# Refining an antibody against a PIN-family protein

A phenylalanine near the end of a helix marks this site, flanked by a hydrophobic patch and an aspartate-bearing loop. The target is a putative PIN-family toxin component from Candidatus Thiosymbion oneisti, and the binder is an antibody Fv. All structures are modeled, and the binding effects are estimates with no experiment behind them.

Target: MRLVLDTNVLVSGFLSDISPPAQILNAMRDRTVTPVISSPVVAEYQAVLLRPVLRLDSSEVAEFLAALSDSALYIEPFPIDPDDFPDPSDLPFYATALAGLCPLVTGNRKHFPADGPVEILTPREAAEKLSQP

Starting antibody: VH: EVQLQESGPSLVKPSQTLSLTCSVTGDSLFWGSWSWIRKFPGNKLEYMGYIKYFGRTYYHPSLKSRISITRDTSKNQYYLQLNSVTTEDTATYYCARAYYDYWGQGTSVTVSS VL: DIVLTQSPATLSVTPGDSVSLSCRASQSIDYRLHWYQQKSHESPRLLIKYARKRLSGIPSRFSGSGSGTDFTLSINSVETEDFGMYFCQQANSLPLTFGGGTKLEIK

Structure prediction before any mutation:
């Protein structure tokens, strides 16, 4: 299953013990999930994971992003007018999911168009799809 | 191919500390969650705890006062330390990867005077 | 803690029989139940994850069903290599817990 993951899905998977985000991270290991990424998506992952408030070691963040990139499918983002998005940090995820013809997984569904061409899944909804035979 | 292998003493005296090592090959210890599980005589399995991304740990509440799980990512090894053991800690100890699709062969530990 | 009750404790069968092993949870665990096989002197082997998803390399005679509190592992036409212990394990809540096991043995 191809998915674009919002940065908060990664952070929640790291911090939570057993949760839908953690299940999604494990599914990337067993290759049932192929993360779909782009240059601006990876840049956002790096910027968020290196925030001092998270207290994550920078060499370990680099190692994680390298491992993620090795398992990922790279897609150029679909061009979208930045004025169509209230938060510019949301645009790369939606644009990448649109170009990749795959769902975007986010805990903040209300930040994205409900009736647009990109299917928006909560982590719980994505985890439920992964658990089906 | 992912492989996990437990190592450590087979005999420990009561009140001492049990120390076990899990050596991991074919996978990076940093990626995922790495657990210790034990099987008592009588086939009862107990989940002891894990170490995961960025060194975060979880311990079973009944063990929390005496358990420590640590790692050395440069050696691709993680460790169990169980303090103040009693004969009730006699078990086969397994290391296992998250969602438990890979297990070590297990190491039998007897706690006896 | 979530208690998993497996029944029967022992199941004696002849090769070729079809069997069902039960696991009941003390509260809803949705679909977050895993099934393991453990033969004598071997490590546990994961068969089914998330109640119904068979792992790659596991024979198709194994299947899982259920959700909520009631779960079943089915083995169609038991083979001689299938004898051993079977455990269920929940991954819905910490601490993670295992059932007491079902021993599948030859009649």
């Amino acid at each position: 299953m191809r998915l674009v993951l919002d940065t908060n899905v990664l952070v929640s998977g790291f911090l939570s013990d057993i949760s839908p985000p953690a299940q999604i991270l494990n599914a990337m290991r067993d290759r049932t999930v192929t993360p779909v990424i782009s240059s601006p998506v990876v840049a956002e992952y790096q910027a968020v994971l290196l925030r001092p408030v998270l207290r994550l070691d920078s060499s370990e963040v680099a190692e994680f992003l390298a491992a993620l990139s090795d398992s990922a499918l790279y897609i150029e983002p679909f061009p979208i007018d930045p004025d169509d998005f209230p938060d510019p940090s949301d645009l790369p995820f939606y644009a990448t999911a649109l170009a990749g013809l795959c769902p975007l997984v986010t805990g903040n569904r209300k930040h994205f168009p409900a009736d647009g061409p990109v299917e928006i899944l909560t982590p719980r909804e994505a985890a439920e799809k992964l658990s089906q035979p | 191919e992912v492989q996990l292998q437990e190592s450590g003493p087979s005999l420990v005296k009561p009140s001492q500390t049990l120390s076990l090592t899990c050596s991991v090959t074919g996978d990076s210890l940093f990626w995922g969650s790495w657990s210790w599980i034990r099987k008592f005589p009588g086939n009862k399995l107990e989940y002891m705890g894990y170490i995961k991304y960025f060194g975060r740990t979880y311990y079973h509440p009944s063990l929390k006062s005496r358990i420590s799980i640590t790692r050395d990512t440069s050696k691709n090894q993680y460790y169990l330390q169980l303090n103040s053991v009693t004969t009730e800690d006699t078990a086969t100890y397994y290391c296992a990867r998250a969602y438990y699709d890979y297990w070590g062969q297990g190491t039998s530990v007897t706690v006896s005077s | 803690d979530i208690v998993l009750t497996q029944s029967p404790a022992t199941l004696s069968v002849t090769p070729g029989d079809s069997v069902s092993l039960s696991c009941r949870a003390s509260q809803s665990i949705d679909y977050r139940l895993h099934w393991y096989q453990q033969k004598s002197h071997e490590s546990p082997r994961l068969l089914i994850k998330y109640a119904r998803k068979r792992l790659s390399g596991i024979p198709s005679r194994f299947s899982g069903s259920g959700s909520g509190t009631d779960f079943t592992l089915s083995i169609n036409s038991v083979e001689t290599e299938d004898f051993g212990m079977y455990f269920c394990q929940q991954a819905n809540s910490l601490p993670l817990t295992f059932g007491g096991g079902t021993k599948l043995e030859i009649k």

Numbering is sequential along each chain. Initially, heavy W31, Y53 and F54 cover the patch around target F14 and F64, while the light chain reaches target I18 and the C-terminal helix.

## Heavy R97G + light Y50L

This pair yields a binder predicted to grip far less firmly than the starting design. Glycine removes a positive charge near target R29, but leucine only grazes target S131, where light Y50 lay against both Q23 and S131. Lost packing or a floppier CDR-H3 may outweigh the charge relief.

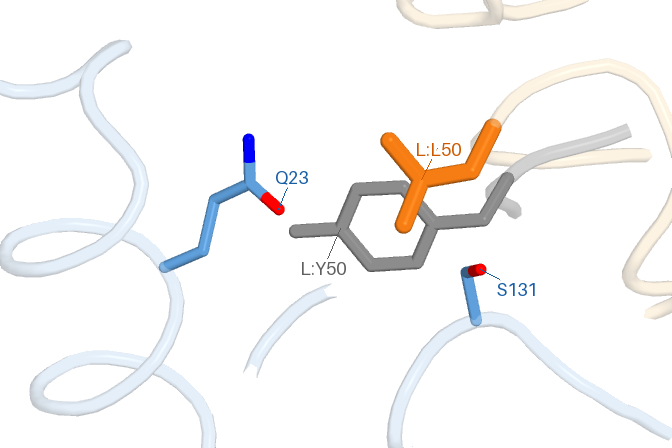
Light Y50L beside target Q23 and S131, with the old side chain gray, the new one orange and the target blue. These views use one predicted model apiece and draw its polar contacts as dashes; a bond that most other predictions lack is treated as absent in the text.

## Heavy F54W + heavy Y58K

Carrying these replacements, the binder forms a much weaker predicted interaction than the starting design. Heavy F54 normally nestles among target F14, L56, E60 and V61, while heavy Y58 makes no lasting contact. The variant cannot be placed reliably, so contacts offer no explanation.

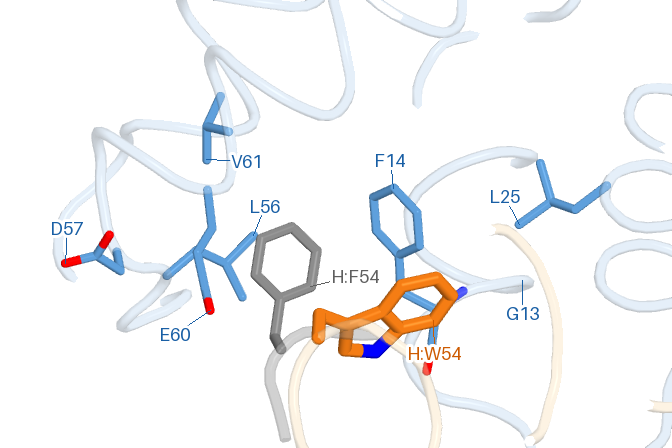
Heavy F54W, laid onto the earlier pose, near target F14, L56, E60 and V61.

## Heavy D27Q + heavy F54N

Once these are in the sequence, expected affinity is far lower. Glutamine lacks the charge for heavy D27's salt bridge to target R29, and asparagine is a polar substitute for a ring in largely greasy surroundings. Either could matter, but the new pose is uncertain.

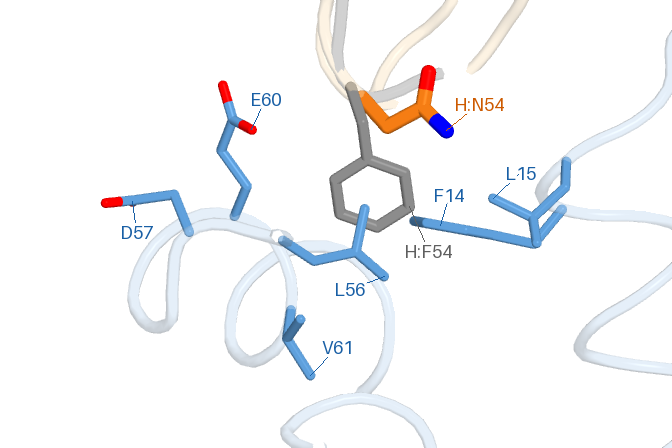
Heavy F54N with target F14, L56, E60 and V61.

## Heavy F54G + light D30F

For this variant, computed affinity declines sharply. Light D30 sat near the like-charged target E128, so neutralizing it could help, but glycine deletes the ring against target F14. No dependable pose emerges to separate the effects.

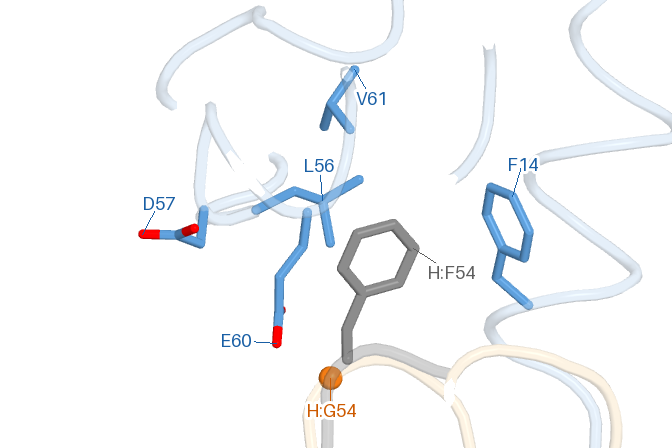
Heavy F54G, overlaid on the earlier pose, beside target F14, L56 and V61.

## Light D30N + light R52I

This combination is predicted to be strongly affinity-reducing. Asparagine removes the charge near target E128, and isoleucine replaces an arginine that rested on target P133. Without a trustworthy pose, the cause stays open.

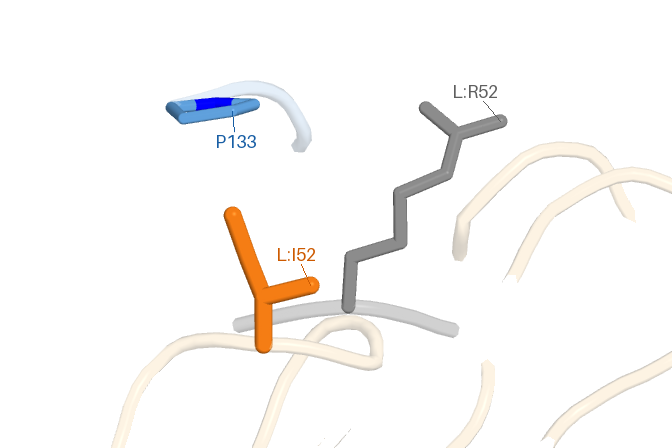
Light R52I next to target P133.

## Heavy F54L + light R52N

With this change, the modeled hold is far looser. Leucine keeps heavy 54 hydrophobic but lacks its flat ring, and asparagine has less reach toward target P133 than arginine. Poorer packing is only a guess, since the binding geometry is unresolved.

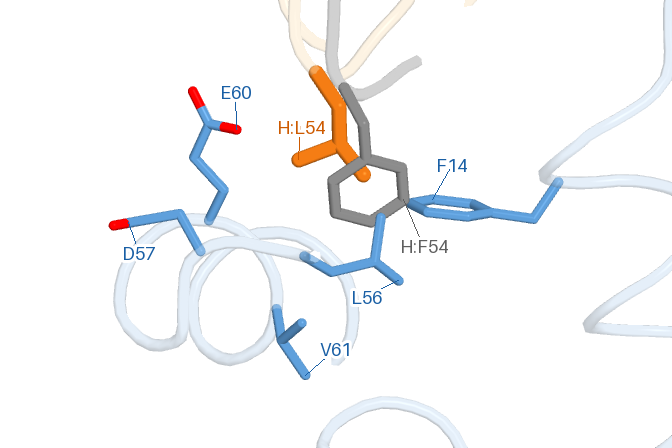
Heavy F54L among target F14, L56, E60 and V61.

## Heavy K52Y + light D30E

These replacements yield a binder predicted to grip far more firmly than the starting design. Heavy Y52 retains lysine's hydrogen bonds to the backbone of target G13 and S16 and adds packing against F14, S16 and D17. Heavy S33 gains a hydrogen bond to target D17, and heavy Y50 gains one to its backbone.

Where light D30 sat near target E128, the longer glutamate forms a salt bridge with target R124. Together, these gains apparently outweigh losing heavy D27's salt bridge and some heavy F30 packing. Both replacements carry forward into the running best.

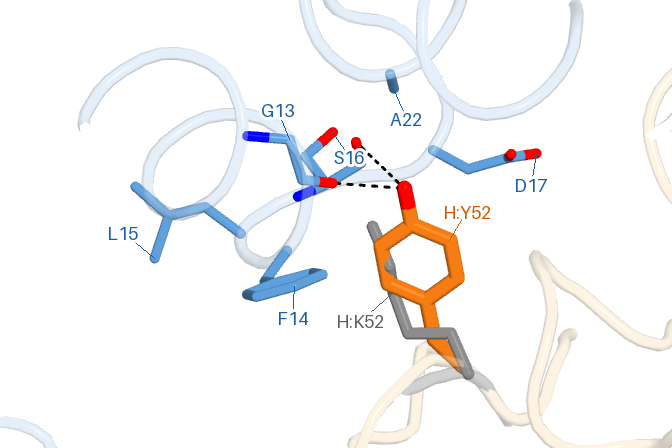
Heavy K52Y beside target G13, F14, S16 and D17.

## Heavy F54I + heavy Y99F

Carrying this pair, the binder forms a far weaker predicted interaction than the running best. Heavy I54 touches the same residues as phenylalanine, though perhaps less snugly. Heavy F99 still meets target N26 but loses tyrosine's packing and backbone hydrogen bond with Q23. Heavy Y50 also releases the target D17 backbone. Neither replacement can be blamed alone.

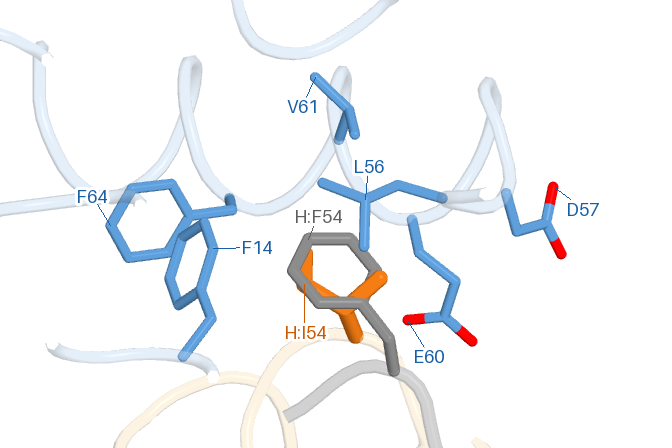
Heavy F54I with target F14, L56, E60 and V61.

## Light R32L + light S93P

With these in place, expected affinity is lower. Leucine removes a positive charge near target R124 but merely brushes Q23, and proline, like serine, hardly reaches target I18. Light N92 gains contact with that isoleucine, while heavy A98 loses a backbone hydrogen bond to target R29. These small shifts don't clearly explain the decline.

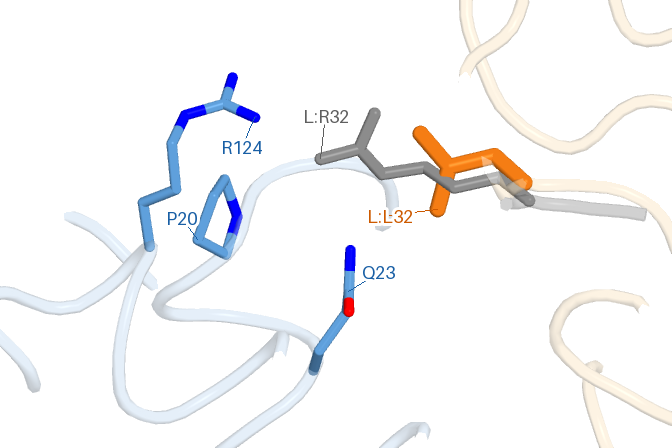
Light R32L near target P20, Q23 and R124.

## Heavy Y99I + light L94Y

For this variant, computed affinity improves. Light Y94 preserves leucine's contact with target I18 and adds hydrogen bonds to D17 and its backbone, a plausible source of the gain. Heavy I99 stays against target N26 but gives up Q23, which now bonds to light Y31. Heavy F30 recovers its packing on target E60 and F64, although heavy A98 loses its backbone bond. The pair joins the running best.

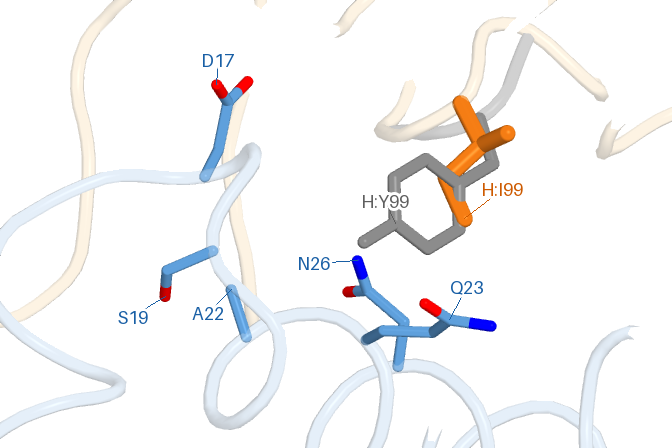
Heavy Y99I beside target A22, Q23 and N26.

## Heavy Y52K + heavy Y53L

Predictions class this pair as strongly affinity-reducing. Lysine keeps the backbone hydrogen bonds but packs only against target F14, and leucine loses heavy Y53's contact with target L25. Heavy S33, Y50 and R56 also shed contacts around target L15 and D17, suggesting that this whole region fits less closely.

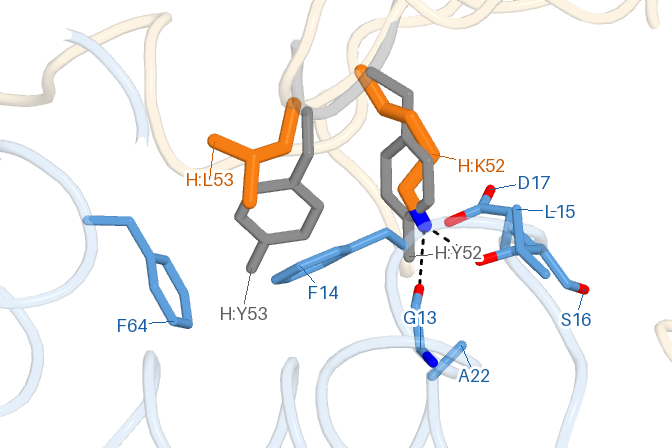
Heavy Y52K + heavy Y53L with target G13, F14, S16, D17 and F64.

## Heavy F30W + heavy Y53F

Here the modeled hold is neither appreciably tighter nor looser. Heavy F53 keeps tyrosine's contacts with target F14, L25 and F64, so the hydroxyl looks dispensable. Heavy W30 retains target E60 and E63 but loses F64, while heavy W31 gains a bond to the target L25 backbone. The running best stays.

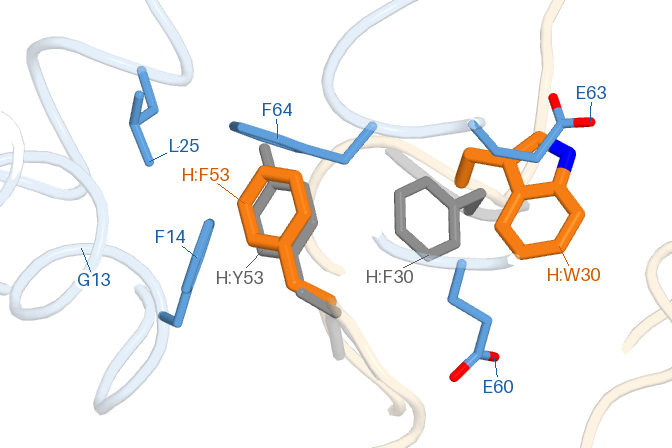
Heavy F30W + heavy Y53F near target F14, L25, E60, E63 and F64.

## Heavy F54W + light R32W

The tryptophans yield a binder predicted to grip less firmly than the running best. Heavy W54 adds target F64 to phenylalanine's contacts, and light W32 trades repulsion near target R124 for packing on S19, P20 and Q23. However, heavy R71 loses its salt bridge to target E60, so the extra bulk may disturb more than it contributes.

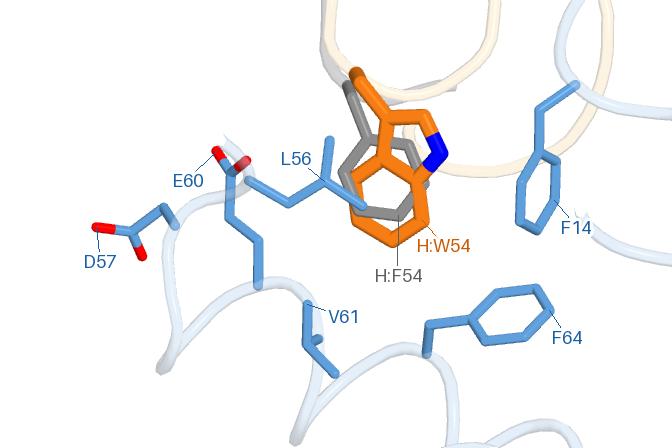
Heavy F54W among target F14, L56, E60, V61 and F64.

## Heavy Y52G + light R32N

With this pair, the predicted interaction roughly matches that of the running best, so neither replacement is kept. Glycine abandons heavy Y52's contacts, and heavy S33 and Y50 lose hydrogen bonds to target D17. Light N32 only skims target Q23 but removes the charge near R124. That relief might offset the losses, or heavy Y52 may matter less than its contacts suggest.

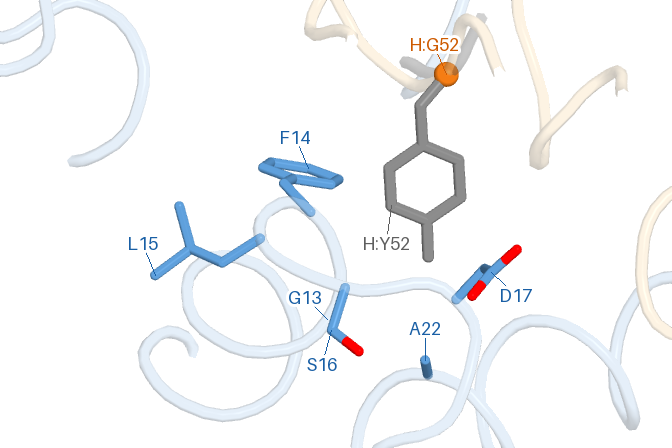
Heavy Y52G beside target G13, F14, S16 and D17.

## What this target wants

The best design carries heavy K52Y + heavy Y99I + light D30E + light L94Y and is predicted to bind far better than the start.

Final antibody: VH: EVQLQESGPSLVKPSQTLSLTCSVTGDSLFWGSWSWIRKFPGNKLEYMGYIYYFGRTYYHPSLKSRISITRDTSKNQYYLQLNSVTTEDTATYYCARAIYDYWGQGTSVTVSS VL: DIVLTQSPATLSVTPGDSVSLSCRASQSIEYRLHWYQQKSHESPRLLIKYARKRLSGIPSRFSGSGSGTDFTLSINSVETEDFGMYFCQQANSYPLTFGGGTKLEIK

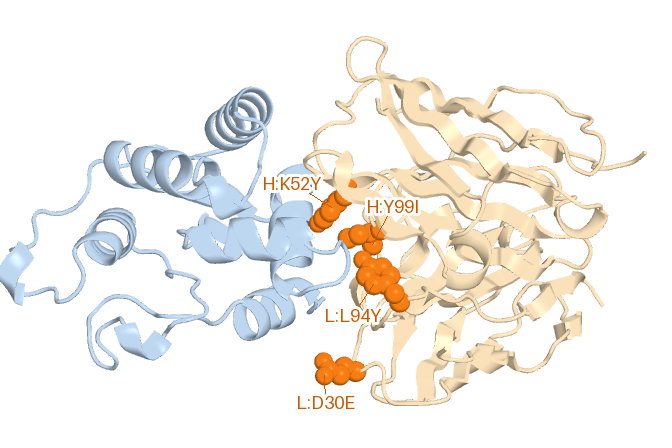
The final complex, with the target pale blue, the binder pale orange and the replaced side chains as orange spheres.

The predictions favor aromatic cover for the patch around target F14 and F64: tryptophan at heavy 31, tyrosine or phenylalanine at heavy 53, and phenylalanine at heavy 54. Around target D17, they favor hydrogen-bonding side chains at heavy S33, heavy Y50 and light Y94. Tyrosine also suits heavy 52, although glycine is tolerated alongside light R32N. Isoleucine suffices at heavy 99 when paired with light L94Y.

The favored charge pairs are light E30 with target R124, heavy R71 with target E60, and light K49 with target D30.

The predictions argue against replacing heavy F54 or light R52: every variant that does so fares worse, though always with a second replacement present. Removing a like charge or adding bulk is no guarantee of tighter modeled binding, especially when existing packing or a salt bridge is lost alongside.